# A minibinder at the surface of an XRE family regulator

The target was a bacterial XRE family transcriptional regulator.

Target sequence: MIRIPSNRTPPHPGEMLLEEFLIPMNLTQRDLADAIHVPYQHINGIVNGRCNITPSTALRLPKFFGMSADFWMNVQVRWDSFYEILDKN

Starting binder sequence: SEEELQRYIATAREVIRFIRANLKEKPASKMTEREKQMLKGYARVALFYVEFDLENETDEDILEELRKLAKALTELLEILSQ

Co-folded model of the target and the binder:
């Protein structure tokens, strides 16, 4: 579990996807990409912090993980909001 | 903003409802490890953000709600770890 004090950067959404879902579930990035019908490089980009979770990906993730696209969009929004504040400092 | 925070609180409530619904259909003892880790993943991420908000909020009504969410998520994680 990752805990962030108020003066630290939250992890990128891809780090959360990897550390809190893929690794504990013993799933590879390719397993996920195949399951939600996106290219492997897209999942790899998200996990490595090069790509955002787009609305399209957020709509696909529940096919494998359940719940809703809103969960994943909110994870991305939290990162975007914190990153914007950090960049201005 | 207040609107963003209420959306985050609603999402944490949704996570709790989702996990509880899964536990009603199948007790944790009947779940595969992969199924349990999927639910625990959602609970861990939700709890992370609830705890982050607890450290940054000052409104007592909001803090009380966040504490209730944290307690519920922690209890669900314990159930899923058995």
């Amino acid at each position: 579990m990752i805990r962030i004090p108020s003066n630290r950067t939250p992890p990128h959404p891809g780090e959360m996807l990897l550390e809190e879902f893929l690794i504990p579930m013993n799933l590879t990035q390719r397993d996920l990409a195949d399951a939600i019908h996106v290219p492997y490089q897209h999942i790899n980009g998200i996990v490595n912090g090069r790509c955002n979770i787009t609305p399209s990906t957020a709509l696909r993730l529940p096919k494998f993980f359940g719940m809703s696209a809103d969960f994943w969009m909110n994870v991305q929004v939290r990162w975007d909001s914190f990153y914007e504040i950090l960049d201005k400092n | 903003s207040e609107e963003e925070l209420q959306r985050y609180i609603a999402t944490a409530r949704e996570v709790i409802r989702f996990i509880r619904a899964n536990l009603k259909e199948k007790p944790a003892s009947k779940m595969t490890e992969r199924e349990k880790q999927m639910l625990k993943g959602y609970a861990r991420v939700a709890l992370f953000y609830v705890e982050f908000d607890l450290e940054n909020e000052t409104d007592e009504d909001i803090l009380e709600e966040l504490r209730k969410l944290a307690k519920a998520l922690t209890e669900l994680l314990e159930i899923l770890s058995q």

All structures and binding outcomes described here were predicted by computer, and none was measured.

## The interface around target N74 and R78

Predicted binding strength for the T11V variant seemed level with that of the starting design, which remained the running best. In binder helix 1, threonine had rested against target F71 and hydrogen-bonded to target N74. Valine, similar in shape but lacking the hydroxyl, touched both, suggesting that the hydrogen bond was dispensable.

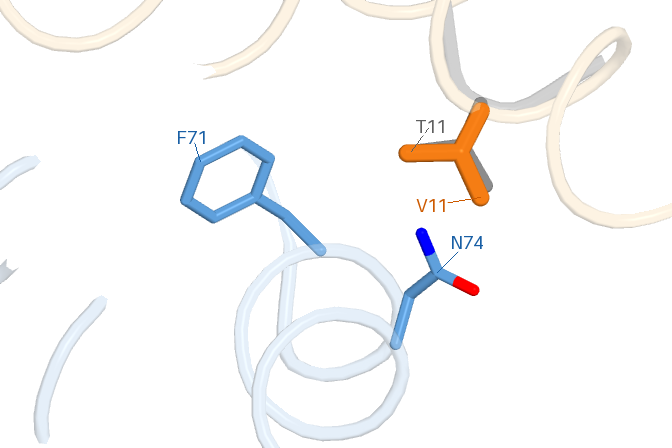
T11V beside target F71 and N74, with the old side chain gray, the new one orange and target residues blue. Each close-up shows one of several predicted models, with close polar atoms joined by dashes; the text counts only contacts that most of the models share.

Y8D/Y49E was computed to be unfavorable. Both new carboxylates stayed near target R78, D8 forming a salt bridge, but position 8 lost target N74 and position 49, in helix 2, lost target M16. Charge pairing apparently did not make up for the missing aromatic surfaces.

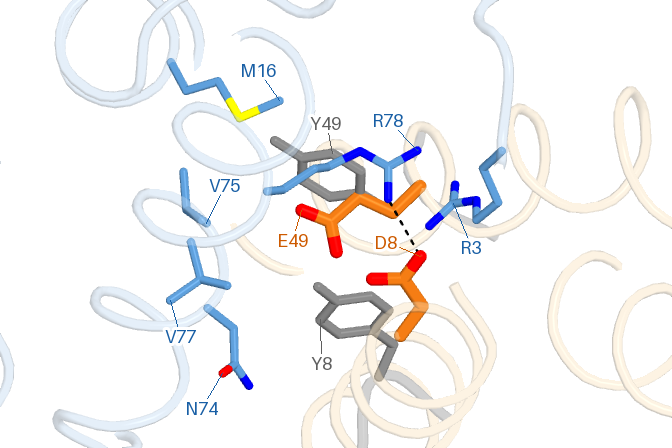
Y8D/Y49E with target M16, N74, R78 and nearby residues.

## The surface from target E20 to N26 and F65 to M67

When M38R was introduced, the modelled complex was tighter, and this variant became the running best. Arginine kept the contacts that the helix 2 methionine had made with target M25 and F65, and added a hydrogen bond to the F65 backbone. Its long stem probably stood in for methionine while its tip supplied a donor.

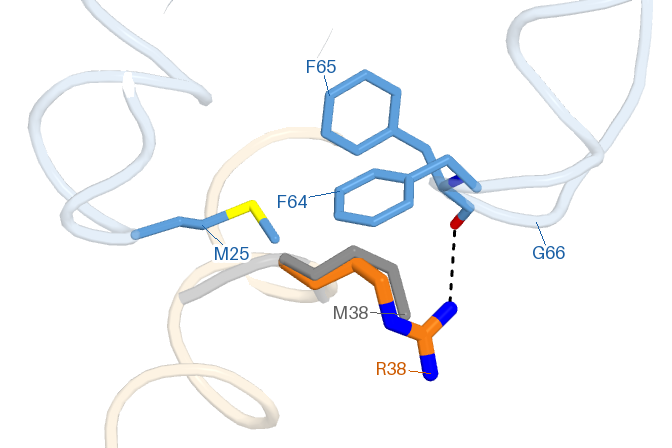
M38R with target M25, F64, F65 and G66.

The G41V/E51Q variant was predicted to bind far more weakly than the running best. Binder G41 had only grazed target E20 and F21. Valine lay against E20, while binder R34 lost its hydrogen bonds to the backbone of target M25 and N26. Added bulk may have displaced helix 2, outweighing a new hydrogen bond from binder Q51 to target R8.

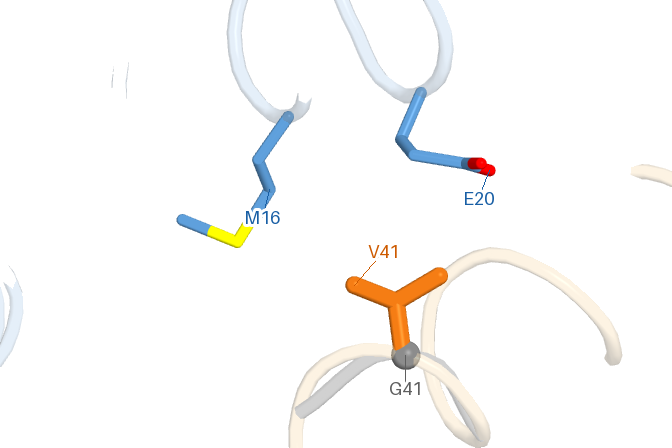
G41V near target M16 and E20, with the old binder superimposed on the new pose.

F18I was strongly unfavorable in the prediction. The helix 1 phenylalanine had covered target G66 and M67, whereas isoleucine reached only M67. Glycine leaves its backbone exposed, and a flat ring probably fitted there better than a shorter, branched group.

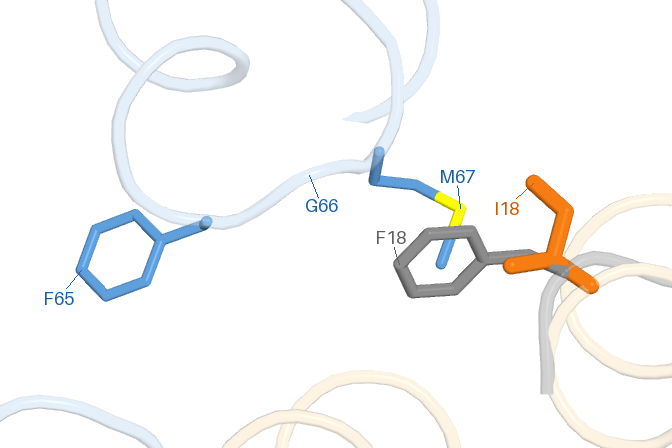
F18I with target F65, G66 and M67.

When Q37Y/N56V was introduced into helix 2, the computed complex was weaker. Tyrosine met target P24 and M25, as glutamine had. Position 56 exchanged a backbone hydrogen bond with target R3 for packing against target R3, I4 and P5. That may have been a poor trade, but neither replacement was tested alone.

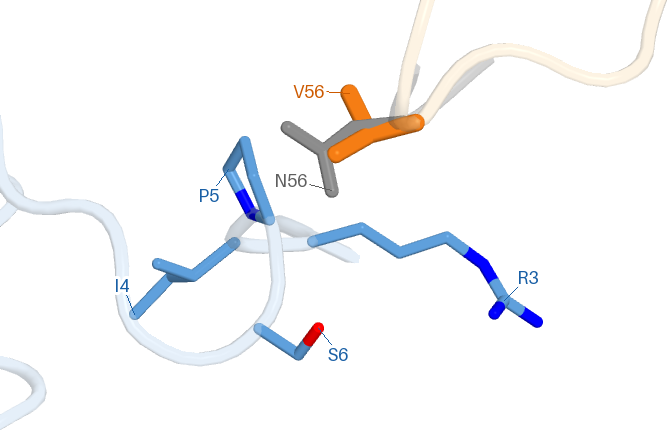
N56V with target R3, I4, P5 and S6.

Predicted binding strength for R38D fell far below that of the running best. Aspartate still touched target M25 and hydrogen-bonded to the backbone of target G66, but both the packing and the hydrogen bond with target F65 disappeared. The short acid presumably lacked arginine's reach as well as its donor groups.

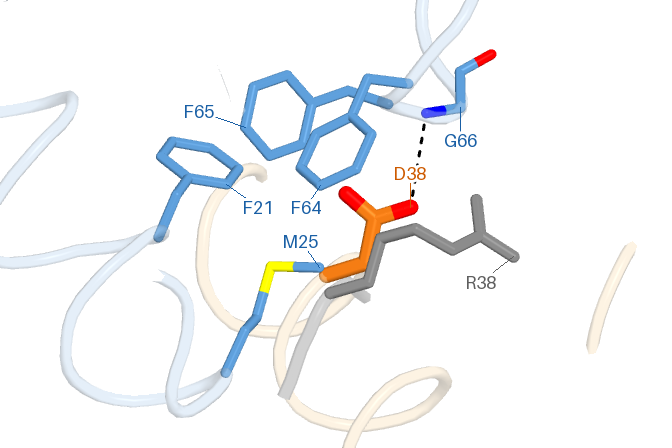
R38D with target F21, M25, F64, F65 and G66.

F18L/D53L was computed to be highly unfavorable. Like isoleucine, leucine at position 18 kept target M67 and lost target G66. Binder L53 gave up the aspartate's salt bridge to target R78 and found no lasting partner. Either loss could have contributed.

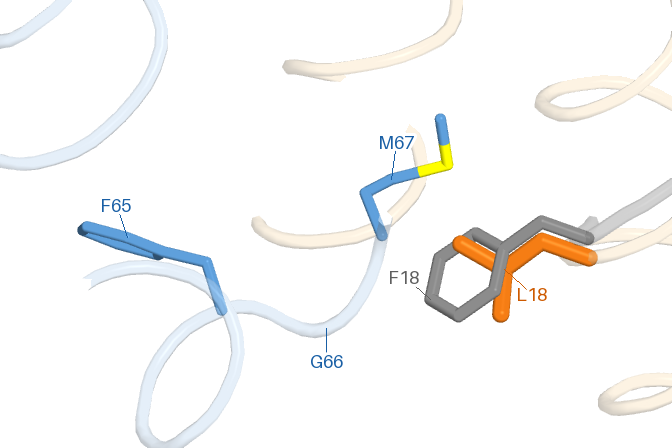
F18L with target F65, G66 and M67.

## Along binder helix 2

With E55D/T58Y, the modelled complex was essentially no different, and the running best was retained. Shortening binder E55 removed a hydrogen bond to target S6. In the following loop, T58 had only brushed target R3, and tyrosine made no persistent contact. These interactions appeared to matter little.

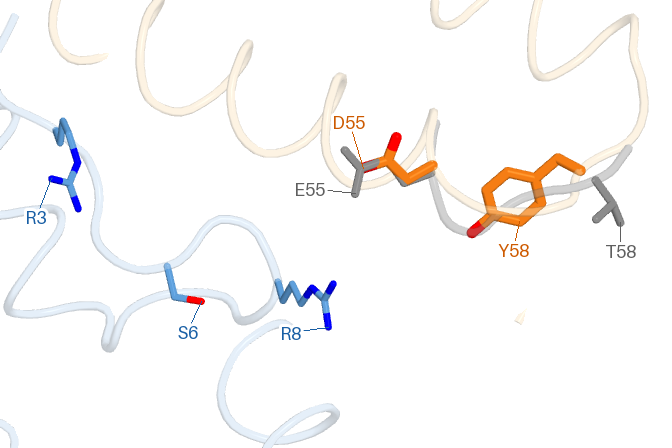
E55D/T58Y with target R3, S6 and R8.

Binding of the R38F/Y49W variant was predicted to be much weaker than that of the running best. Phenylalanine still lay against target M25 and F65 but could not supply the hydrogen bond to the F65 backbone. Tryptophan kept target M16 and R78 and added P10, while binder V15 lost target M67. The missing donor, the larger ring or both may have been responsible.

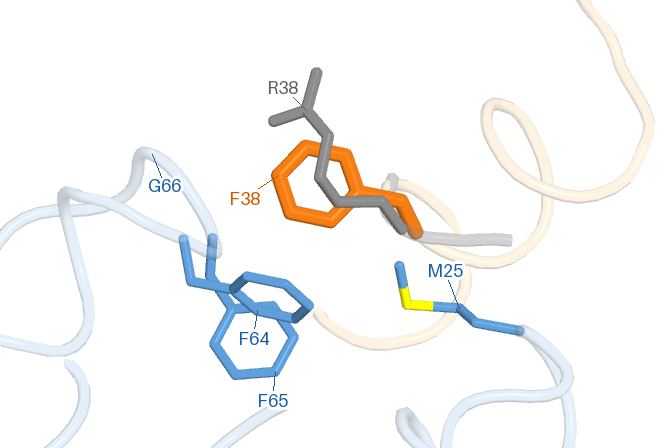
R38F with target M25, F64, F65 and G66.

T11V/Y42F was favorable in the prediction and became the running best, with R38 retained. Binder F42 stayed among target F21, F65, M67, F71 and W72, shedding tyrosine's hydrogen bonds to W72 and the G66 backbone. Binder V11 again touched target F71 and N74. Since T11V alone had been neutral, albeit in the starting design, Y42F was the likelier cause. Burying a hydroxyl in this nonpolar pocket may have cost more than its hydrogen bonds returned.

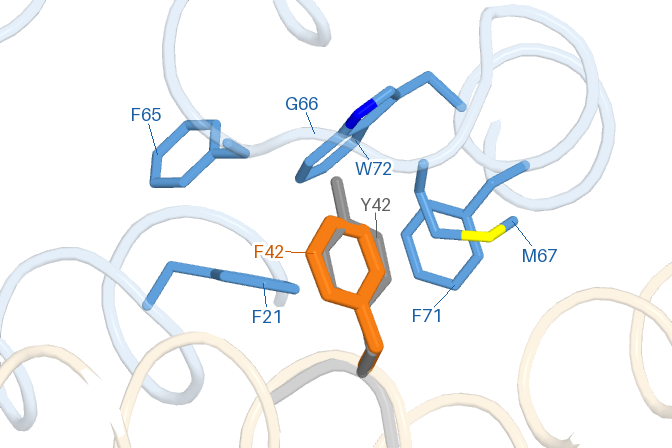
Y42F among target F21, F65, G66, M67, F71 and W72.

When G41N/E51Q was introduced, the modelled complex was far weaker. Asparagine pressed against target E20 and F21 and hydrogen-bonded to the E20 backbone, but binder R34 lost contacts with target M25, N26 and L27. Position 51 had no stable partner before or after, which pointed again to crowding at position 41.

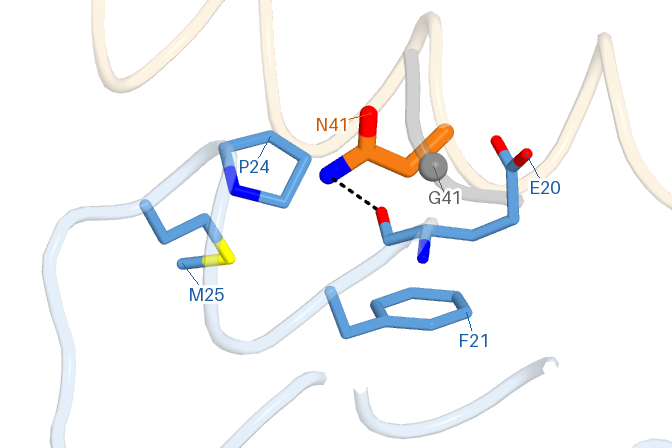
G41N with target E20, F21, P24 and M25.

Computed binding strength for R34K/D53E was lower than for the running best. Glutamate preserved the salt bridge to target R78. Lysine touched only target M25, giving up arginine's contact with L27 and its hydrogen bonds to the M25 and N26 backbone. The site seemed to need the broad guanidinium group more than positive charge as such.

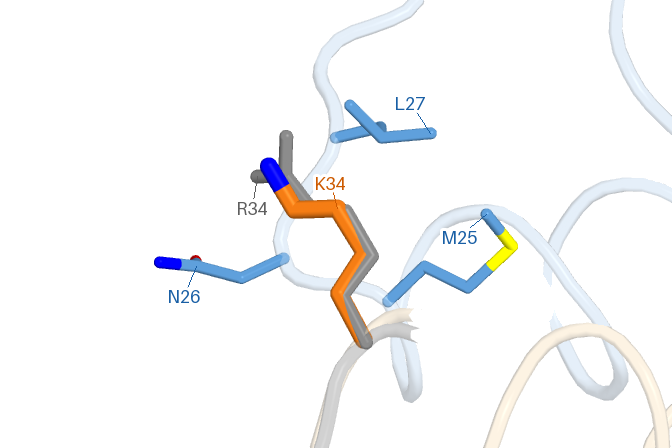
R34K with target M25, N26 and L27.

## The binder's N-terminal region and its helical faces

S1Y/F18Y was predicted to be unfavorable. Binder S1 had been free of lasting contacts, whereas Y1 reached target I2. Binder Y18 kept target G66 and M67 and added a hydrogen bond to the M67 backbone. These gains did not explain the decline, although removing water from the new hydroxyl at position 18 may have been costly.

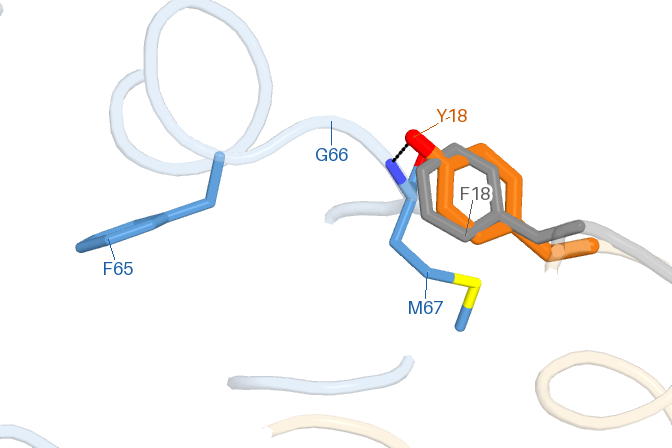
F18Y with target F65, G66 and M67.

With S1N/G41V, the computed complex was much weaker. Position 1 remained unengaged. Valine again met target E20, while binder R34 lost its hydrogen bond to the target M25 backbone and binder F18 lost target G66. Every variant with a side chain at position 41 had thus disturbed R34, suggesting that glycine allowed the helix to sit close.

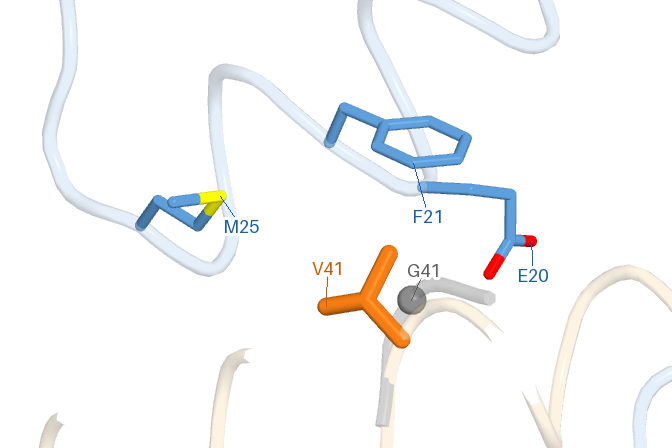
G41V with target E20, F21 and M25.

Predicted binding strength for Y8N/F52L was higher than for the running best, and both replacements were kept. Tyrosine had leaned on target N74, V77 and R78, whereas asparagine hydrogen-bonded to N74. Position 52 moved from target P10 to target R8. Elsewhere, binder E4 hydrogen-bonded to target S81, binder R7 touched target N74, and binder E51 formed a salt bridge with target R8. The smaller side chains may have let these neighbors approach, although their separate contributions were unresolved.

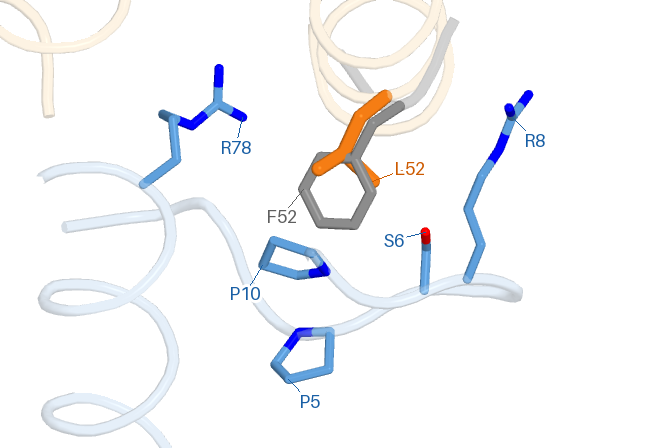
F52L with target P5, S6, R8, P10 and R78.

## The interface as a whole

This last variant was the best overall. It carried Y8N/T11V/M38R/Y42F/F52L and was predicted to bind far better than the starting design.

Final binder sequence: SEEELQRNIAVAREVIRFIRANLKEKPASKMTEREKQRLKGFARVALFYVELDLENETDEDILEELRKLAKALTELLEILSQ

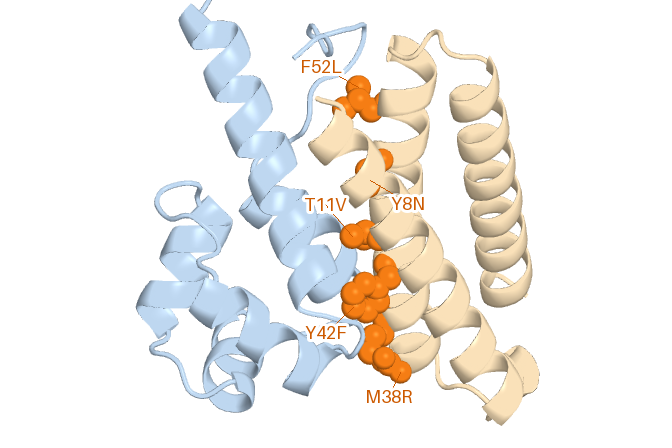
The final complex, with the target pale blue, the binder pale orange and side chains that differ from the start as orange spheres.

The predictions favored a nonpolar center, with binder F42 among target F21, F65, M67 and F71, and binder F18 across target G66 and M67. Binder V11, V15, V45, F48 and Y49 extended this surface, although V15, V45 and F48 were never varied. Glycine appeared best at binder position 41, opposite target E20 and F21.

Around that center, the predictions favored arginines at binder positions 34 and 38, where a long side chain could both pack and donate hydrogen bonds to the target backbone. Asparagine at 8 and leucine at 52 were favored as a pair. Salt bridges joined binder R44, E51 and D53 to target E20, R8 and R78, respectively, though their individual worth was not established.

The replacements to avoid, judging by predictions that often involved paired changes, were added bulk at binder position 41, an aliphatic residue or tyrosine at 18, aspartate or phenylalanine at 38, lysine at 34, and acids at both 8 and 49. Extra contacts alone did not ensure better predicted binding, and preserving the fit of the surrounding residues appeared to count for more.